# Tuning a nanobody against human CPXM1

The target is human probable carboxypeptidase X1 (CPXM1), and the binder is a nanobody of 119 residues.

Target sequence used here: TGCPPLGLESLRVSDSRLEASSSQSFGLGPHRGRLNIQSGLEDGDLYDGAWCAEEQDADPWFQVDAGHPTRFSGVITQGRNSVWRYDWVTSYKVQFSNDSRTWWGSRNHSSGMDAVFPANSDPETPVLNLLPEPQVARFIRLLPQTWLQGGAPCLRAEILAC

Starting nanobody: EVQLLESGGGEVQPGGSLRLSCAASGFTFSFHTISWYRQAPGKQREWVSRIWVGGLTKYAESVKGRFTISRDNAKNTLYLQMSSLRAEDTAVYYCARHNYPRGLDYDYWGQGTLVTVKP

Modelled complex:
């Protein structure tokens, strides 16, 4: 039933392979966008439990470099783990690339338009989306489309590949 | 538009009690951590108490055992129950919302409510 995780949660995918369009702070950077990562609990802790794009980022994206051609099959997302503030992405699109310059989207084969995946509705519950068709590429991007009203696009993720 | 409006201040005798309220609007109150601060005449603003999104609370040492912070998420209101008041508690009291995304900064402050404890 399942392709195994690529390794965001397990740290098999190193921090250097994670990038984002923007981050609100270092402690909310792409290296924090790993499934099940947890916030620090102390006052002054710099690390929270998610990647969060800047509020003014008009085109937010979170990118994973698999390092080689990889057959991507699904995405799991969570909202922000935090004692300070709740935030989560409610829908996203997915894009792929071989060179991080030319991108193509996951398509909804019935409409022919880019697929929009329903995401999260709370901070912790993981939501799985299987891609309509697996894609072979080196890079995968998640592109938040909607998020908690009055908040920011924040997520944690795992990628399924086989 | 985010707004925070404090109320409930007034004059009180030493040993007395007051309950302050902070009415919030323009944001989802239950998703945010909120603190009380105070500023006495001629002094810097000082932290009094904090209540996190999950309900955990923390107090400055000077008010432990005398003040209680609480929130009513259904009414979008933060409270500070003050008891055993002393002259040193005289100050303008403010509520403040923690700055997204940084937990130790604040992005919105109320206008304050004056508490005077008579000598």
């Amino acid at each position: 039933t399942g392709c195994p995780p690529l390794g965001l949660e397990s740290l098999r995918v190193s921090d250097s392979r994670l990038e984002a369009s923007s981050s609100q702070s270092f402690g909310l950077g792409p290296h924090r966008g790993r499934l099940n990562i947890q916030s620090g609990l102390e006052d002054g802790d710099l690390y929270d439990g998610a990647w969060c794009a800047e509020e003014q980022d008009a085109d937010p994206w979170f990118q994973v470099d698999a390092g080689h051609p990889t057959r991507f099959s699904g995405v799991i997302t969570q909202g922000r783990n935090s004692v300070w503030r709740y935030d989560w992405v409610t829908s996203y699109k997915v894009q792929f690339s071989n060179d991080s310059r030319t991108w193509w989207g996951s398509r909804n084969h019935s409409s022919g338009m880019d697929a929009v995946f329903p995401a999260n509705s709370d901070p912790e519950t993981p939501v799985l989306n299987l891609l309509p068709e697996p894609q072979v590429a080196r890079f995968i991007r998640l592109l938040p489309q909607t998020w908690l009203q009055g908040g920011a696009p924040c997520l944690r993720a795992e990628i399924l590949a086989c | 538009e985010v707004q925070l409006l404090e109320s409930g201040g007034g004059e009180v005798q030493p040993g007395g009690s007051l309950r302050l309220s902070c009415a919030a609007s323009g944001f989802t109150f239950s998703f945010h951590t909120i603190s009380w601060y105070r500023q006495a005449p001629g002094k810097q603003r000082e932290w009094v108490s904090r209540i996190w999104v999950g309900g955990l609370t923390k107090y400055a040492e000077s008010v432990k055992g005398r003040f209680t912070i609480s929130r009513d998420n259904a009414k979008n209101t933060l409270y500070l129950q003050m008891s055993s008041l002393r002259a040193e508690d005289t100050a303008v009291y403010y509520c403040a919302r923690h700055n997204y995304p940084r937990g130790l900064d604040y992005d919105y402050w109320g206008q304050g409510t004056l508490v005077t404890v008579k000598p």

Residues are numbered sequentially along each chain, not by an antibody scheme. All structures and changes in binding are computed, with none measured.

The site is built from target loops. One carries Val83, Trp84, Arg85 and Tyr86, a mix of hydrophobic surface and positive charge. Another carries the acidic Asp43, Asp45 and Asp48, while Leu28 and Leu148 contribute from other loops. All three of the nanobody's binding loops, CDR1, CDR2 and CDR3, touch the site.

Each round compares one mutation with the baseline, the best design so far.

## CDR1 against the target's Trp84 and Arg85

Round 1 mutates the binder's histidine 32 to glutamate, and predicted affinity is essentially unaltered. His32 rests against the target's Arg85, so a negative charge here could in principle form a salt bridge. The variant yields no reliable model of the complex, however, so we cannot tell whether it does. His32 stays.

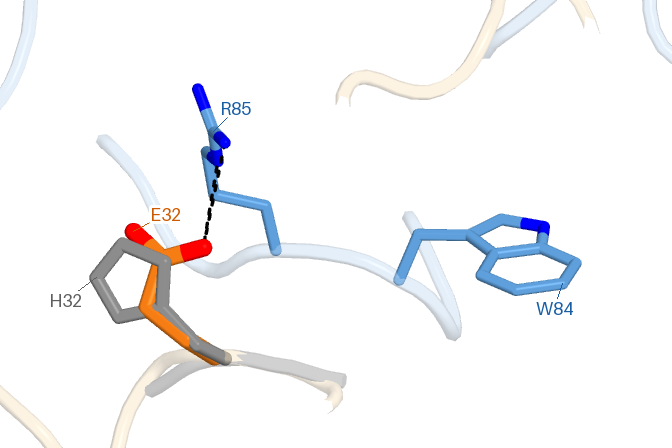
Histidine 32 to glutamate, with the old side chain in gray, the new one in orange, and the target's Trp84 and Arg85 in blue. Only one of the repeated predictions is pictured each time, with dashes for its possible hydrogen bonds; a bond that most other predictions lack is treated as absent in the text.

Round 2 changes threonine 33 to valine, and the variant is predicted to be a worse binder than the baseline. Thr33 lies against the target's Trp84 and shares a backbone-to-backbone hydrogen bond with it, while its hydroxyl bonds to the backbone of Val83 and Trp84. Valine is about the same size but has a methyl in place of that hydroxyl. Its placement is uncertain, but it plausibly puts bulk beside polar backbone atoms without offering them a partner. The mutation is dropped.

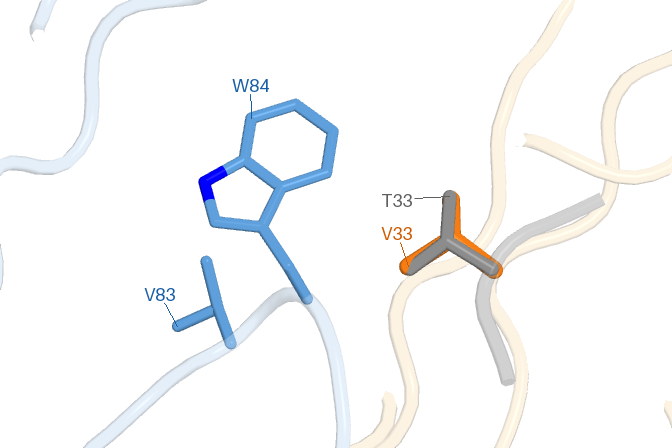
Threonine 33 to valine, beside the target's Val83 and Trp84.

Round 3 takes threonine 33 to alanine, and the prediction is that this strengthens binding. Ala33 keeps the backbone-to-backbone bond and the packing with the target's Trp84. The hydroxyl's bonds disappear, as does a contact between the binder's Val53 and Trp84. The hydroxyl therefore seems dispensable if the side chain also shrinks, which suggests that space here is tight. Ala33 enters the baseline.

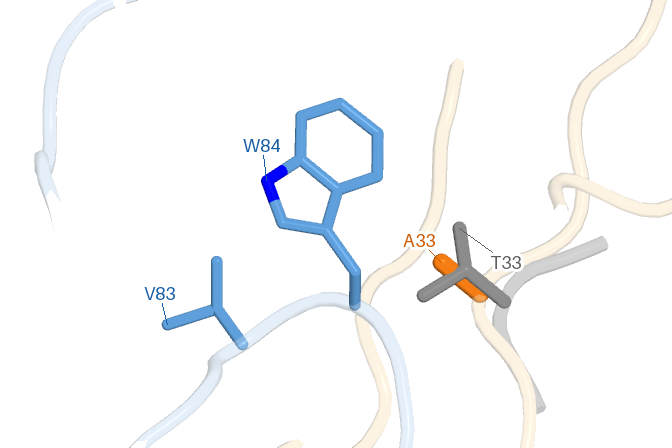
Threonine 33 to alanine, with the target's Val83 and Trp84.

Round 4 changes alanine 33 to glycine. Put simply, the nanobody is expected to stick far less tightly. No dependable structure shows what becomes of the contacts with the target's Trp84. Glycine has no methyl to pack and makes the backbone more flexible, and either could be costly. Position 33 appears to need a small side chain, and alanine remains.

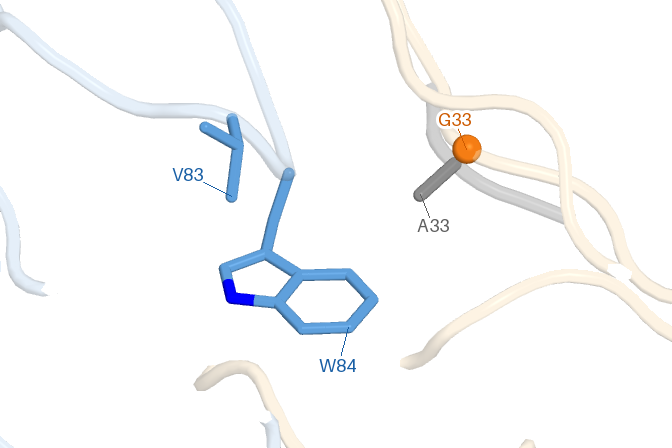
Alanine 33 to glycine, next to the target's Val83 and Trp84.

## CDR2 and CDR3 around the target's Asp43 and Trp84

Round 5 mutates tryptophan 52 to valine, and computed affinity stays in the same class. The binder's Trp52 touches both Val83 and Trp84 of the target, whereas valine reaches only Val83. Meanwhile, the binder's Tyr100 settles against the target's Asp43 and gains hydrogen bonds to the backbone of Asp43 and Gly44. These gains may offset the lost packing. The baseline keeps Trp52.

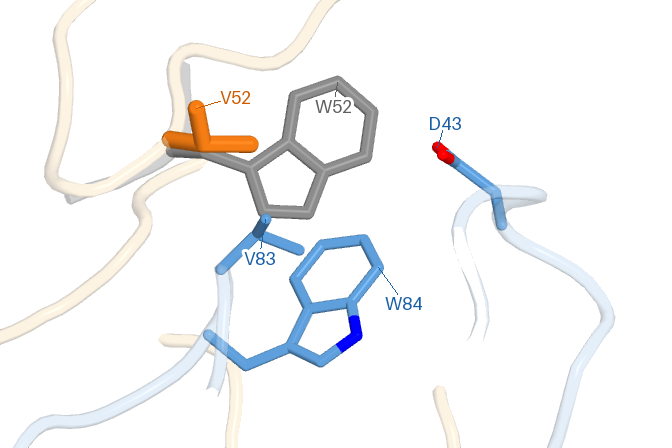
Tryptophan 52 to valine, with the target's Asp43, Val83 and Trp84.

Round 6 changes proline 101 to phenylalanine, giving a variant modelled as a poorer binder than the baseline. Pro101 contacts the target's Leu28. Phe101 keeps that contact, adds Leu46 and Asp48, and hydrogen bonds through its backbone to Trp84. The binder's Asn99 and Arg102 also gain hydrogen bonds.

Extra contacts need not add up to a better design. One pairing of like charges, binder Arg97 with target Arg85, is exchanged for another, binder Arg102 with target Arg32. That new repulsion or the loss of proline's rigidity may outweigh the gains, though the contacts do not settle it. Pro101 is retained.

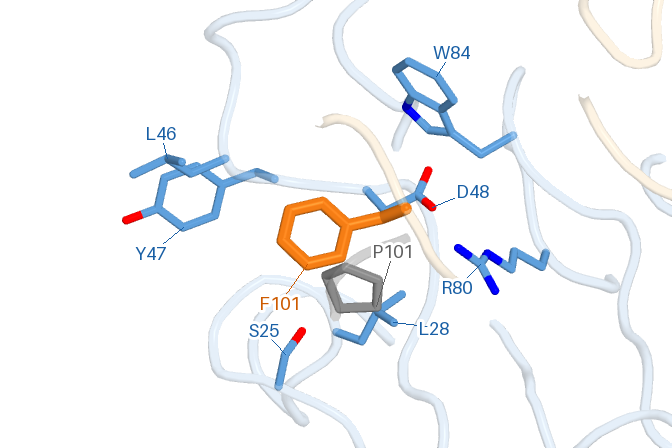
Proline 101 to phenylalanine, among target residues including Leu28, Leu46, Asp48 and Trp84.

Round 7 takes arginine 50 to histidine, which is expected to weaken binding greatly. The binder's Arg50 forms a salt bridge with the target's Asp43 and also lies against Trp84, so it engages two target loops at once. Histidine is shorter and mostly uncharged, and probably cannot do both jobs, although the variant cannot be placed on the target with confidence. Arg50 stays.

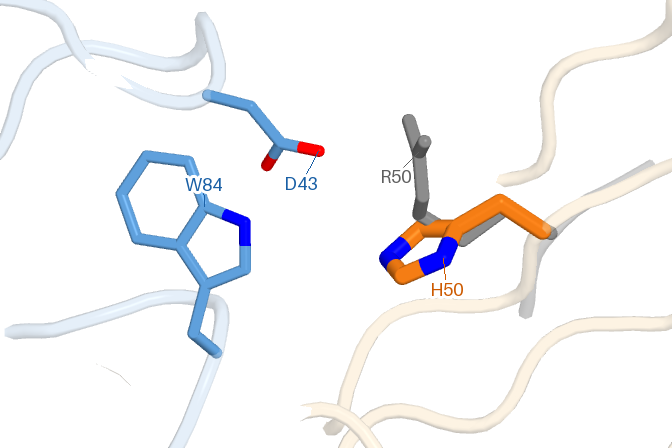
Arginine 50 to histidine, with the target's Asp43 and Trp84.

Round 8 changes tryptophan 52 to tyrosine. In plain terms, the nanobody is predicted to hold the target more tightly. Tyr52 preserves the aromatic packing against the target's Val83 and Trp84 and adds a hydrogen bond to Asp43. That bond may help, but it is absent from later models, so the fit of the smaller ring may matter as much. Tyr52 joins Ala33 in the baseline.

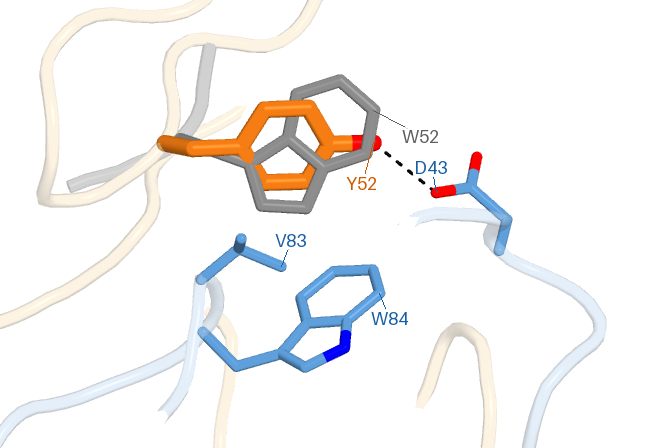
Tryptophan 52 to tyrosine, beside the target's Asp43, Val83 and Trp84.

## Along the target's Arg85 and Tyr86

Round 9 mutates asparagine 99 to aspartate, and predicted affinity is improved. The binder's Asn99 only grazes the target's Arg85, whereas Asp99 packs against it and forms a salt bridge. The two side chains have nearly the same shape, so charge is the likely cause, especially with the binder's positive Arg97 also near Arg85. The gain comes despite the loss of a salt bridge between binder Lys58 and target Asp43. Asp99 is carried forward.

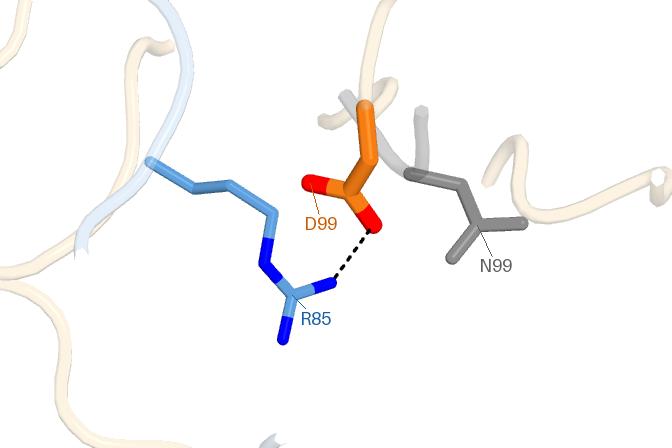
Asparagine 99 to aspartate, with the target's Arg85.

Round 10 changes phenylalanine 31 to glutamine, and the variant is computed to bind about as well as the baseline. Phe31 rests on the target's Tyr86, Trp88 and Leu148, and its backbone bonds to that of Tyr86. Glutamine keeps the backbone bond and the Leu148 contact, but trades the aromatic packing for a hydrogen bond to the backbone of the target's Gln149.

Elsewhere, the backbone of the binder's Val53 gains a bond to Tyr86, Lys58 regains its salt bridge, and Pro101 reaches the target's Gly27. Gains and losses seem to cancel, and the baseline is unchanged.

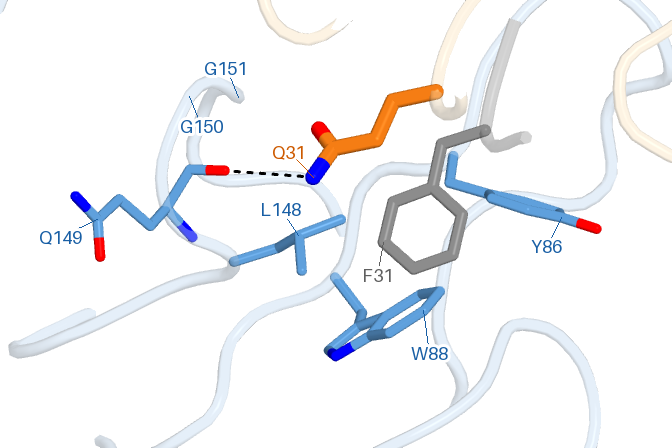
Phenylalanine 31 to glutamine, near target residues including Tyr86, Trp88, Leu148 and Gln149.

Round 11 takes phenylalanine 31 to histidine, and the expectation is stronger binding. His31 gives up the target's Trp88 but keeps the backbone bond to Tyr86 and the packing against Tyr86 and Leu148. The binder's Val53 again gains its bond to Tyr86, but since that also happens with glutamine, it cannot be the whole explanation. A compact, polar ring that still touches Tyr86 may suit this spot best. His31 enters the baseline.

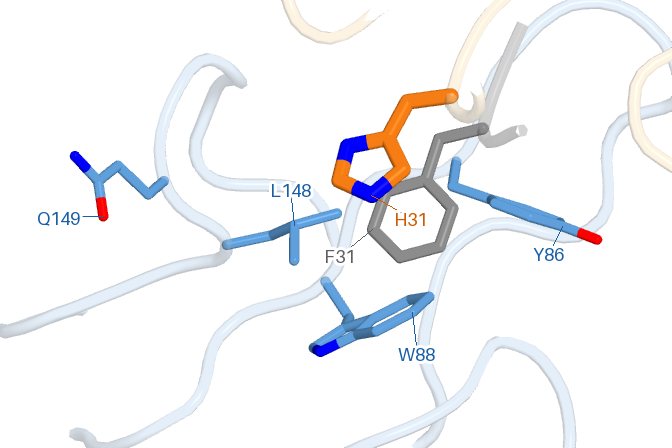
Phenylalanine 31 to histidine, with the target's Tyr86, Trp88, Leu148 and Gln149.

## Packing around the target's Val83 and Trp84

Round 12 changes tyrosine 100 to isoleucine. Simply put, the modelled grip on the target loosens. In this baseline, Tyr100 lies against the target's Asp43, Asp45 and Trp84, and its hydroxyl bonds to the backbone of both aspartates. Isoleucine keeps only the Trp84 contact and a bond from its own backbone to the target's Arg80. Losing hold of the two aspartates probably costs more than is recovered by new links from binder Lys58 to target Glu42 and from binder Arg102 to target Gln24. Tyr100 stays.

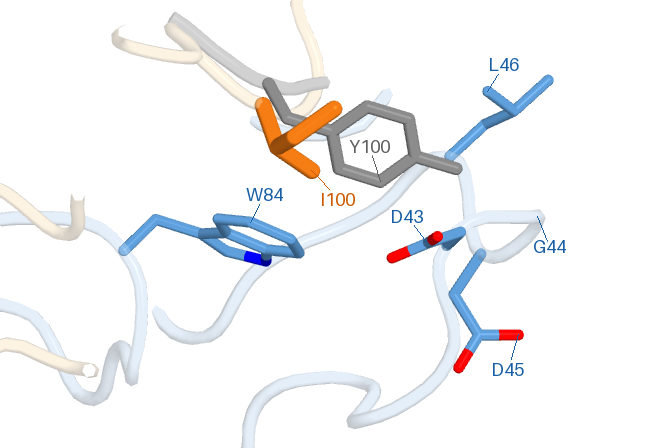
Tyrosine 100 to isoleucine, beside the target's Asp43, Gly44, Asp45, Leu46 and Trp84.

Round 13 mutates tyrosine 52 to isoleucine, and predicted affinity is slightly compromised. Like valine in round 5, isoleucine touches the target's Val83 but misses Trp84. The binder's Val53 loses its bond to Tyr86, and Tyr100 loses its hold on Asp45. New contacts, including Val53 against Trp84, may cushion the loss. Position 52 thus seems fairly tolerant, with a preference for tyrosine, which is kept.

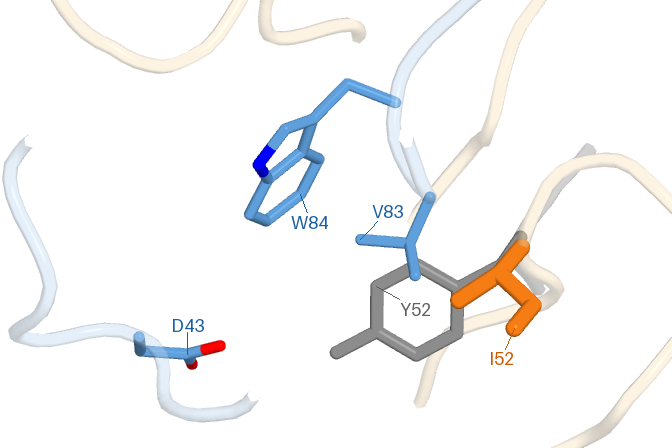
Tyrosine 52 to isoleucine, with the target's Asp43, Val83 and Trp84.

Round 14 changes valine 53 to leucine, and this variant is predicted to be a far worse binder than the baseline. Leucine keeps valine's backbone bond to the target's Val83 and its packing against Val83, Arg85 and Tyr86, and adds Trp84. However, its backbone no longer bonds to Tyr86. The binder's Tyr100 also loses its bonds to the target's Asp43 and Asp45, bonding to Ser25 instead, while Asp99 gains contacts with Arg80 and Arg85. The longer side chain may shift how the nanobody sits, though the contacts do not fully explain so large a drop. Val53 remains.

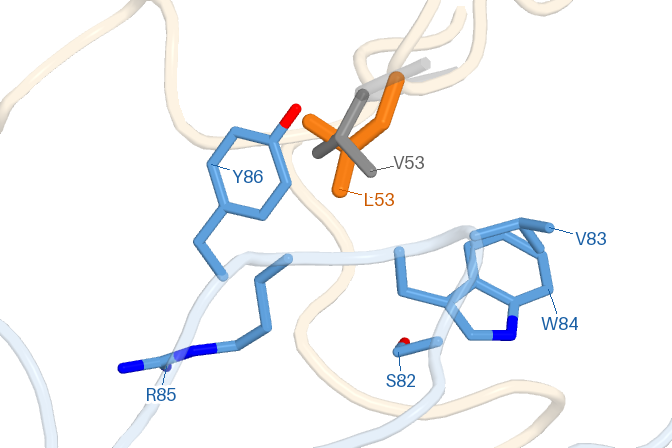
Valine 53 to leucine, against the target's Ser82, Val83, Trp84, Arg85 and Tyr86.

## The whole interface

The best design of the series combines phenylalanine 31 to histidine, threonine 33 to alanine, tryptophan 52 to tyrosine and asparagine 99 to aspartate. It is predicted to bind far better than the start, and its interface is modelled with confidence.

Its sequence: EVQLLESGGGEVQPGGSLRLSCAASGFTFSHHAISWYRQAPGKQREWVSRIYVGGLTKYAESVKGRFTISRDNAKNTLYLQMSSLRAEDTAVYYCARHDYPRGLDYDYWGQGTLVTVKP

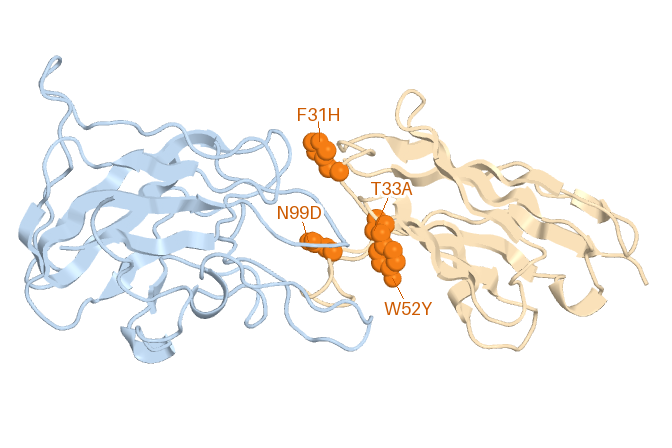
The whole final complex, with the target in pale blue, the binder in pale orange, and side chains that differ from the start as orange spheres.

The predictions favor a binder that surrounds the target's Trp84 and pairs with the backbone of its loop through binder positions 31, 33 and 53. Size appears to matter along this stretch, with histidine preferred at 31, alanine at 33 and valine at 53. Tyrosine at 52 covers both Val83 and Trp84.

They also favor long, polar-tipped side chains that link Trp84 to the target's acidic loop, as the binder's Arg50 and Tyr100 do. A negative charge at 99 complements the target's Arg85, although one at 32 brings no predicted gain, and proline is preferred to phenylalanine at 101.

The binder substitutions that the predictions most strongly disfavor are glycine at 33, histidine at 50 and leucine at 53. Valine at 33, isoleucine at 100 and phenylalanine at 101 are also best avoided, while isoleucine at 52 carries only a slight predicted cost.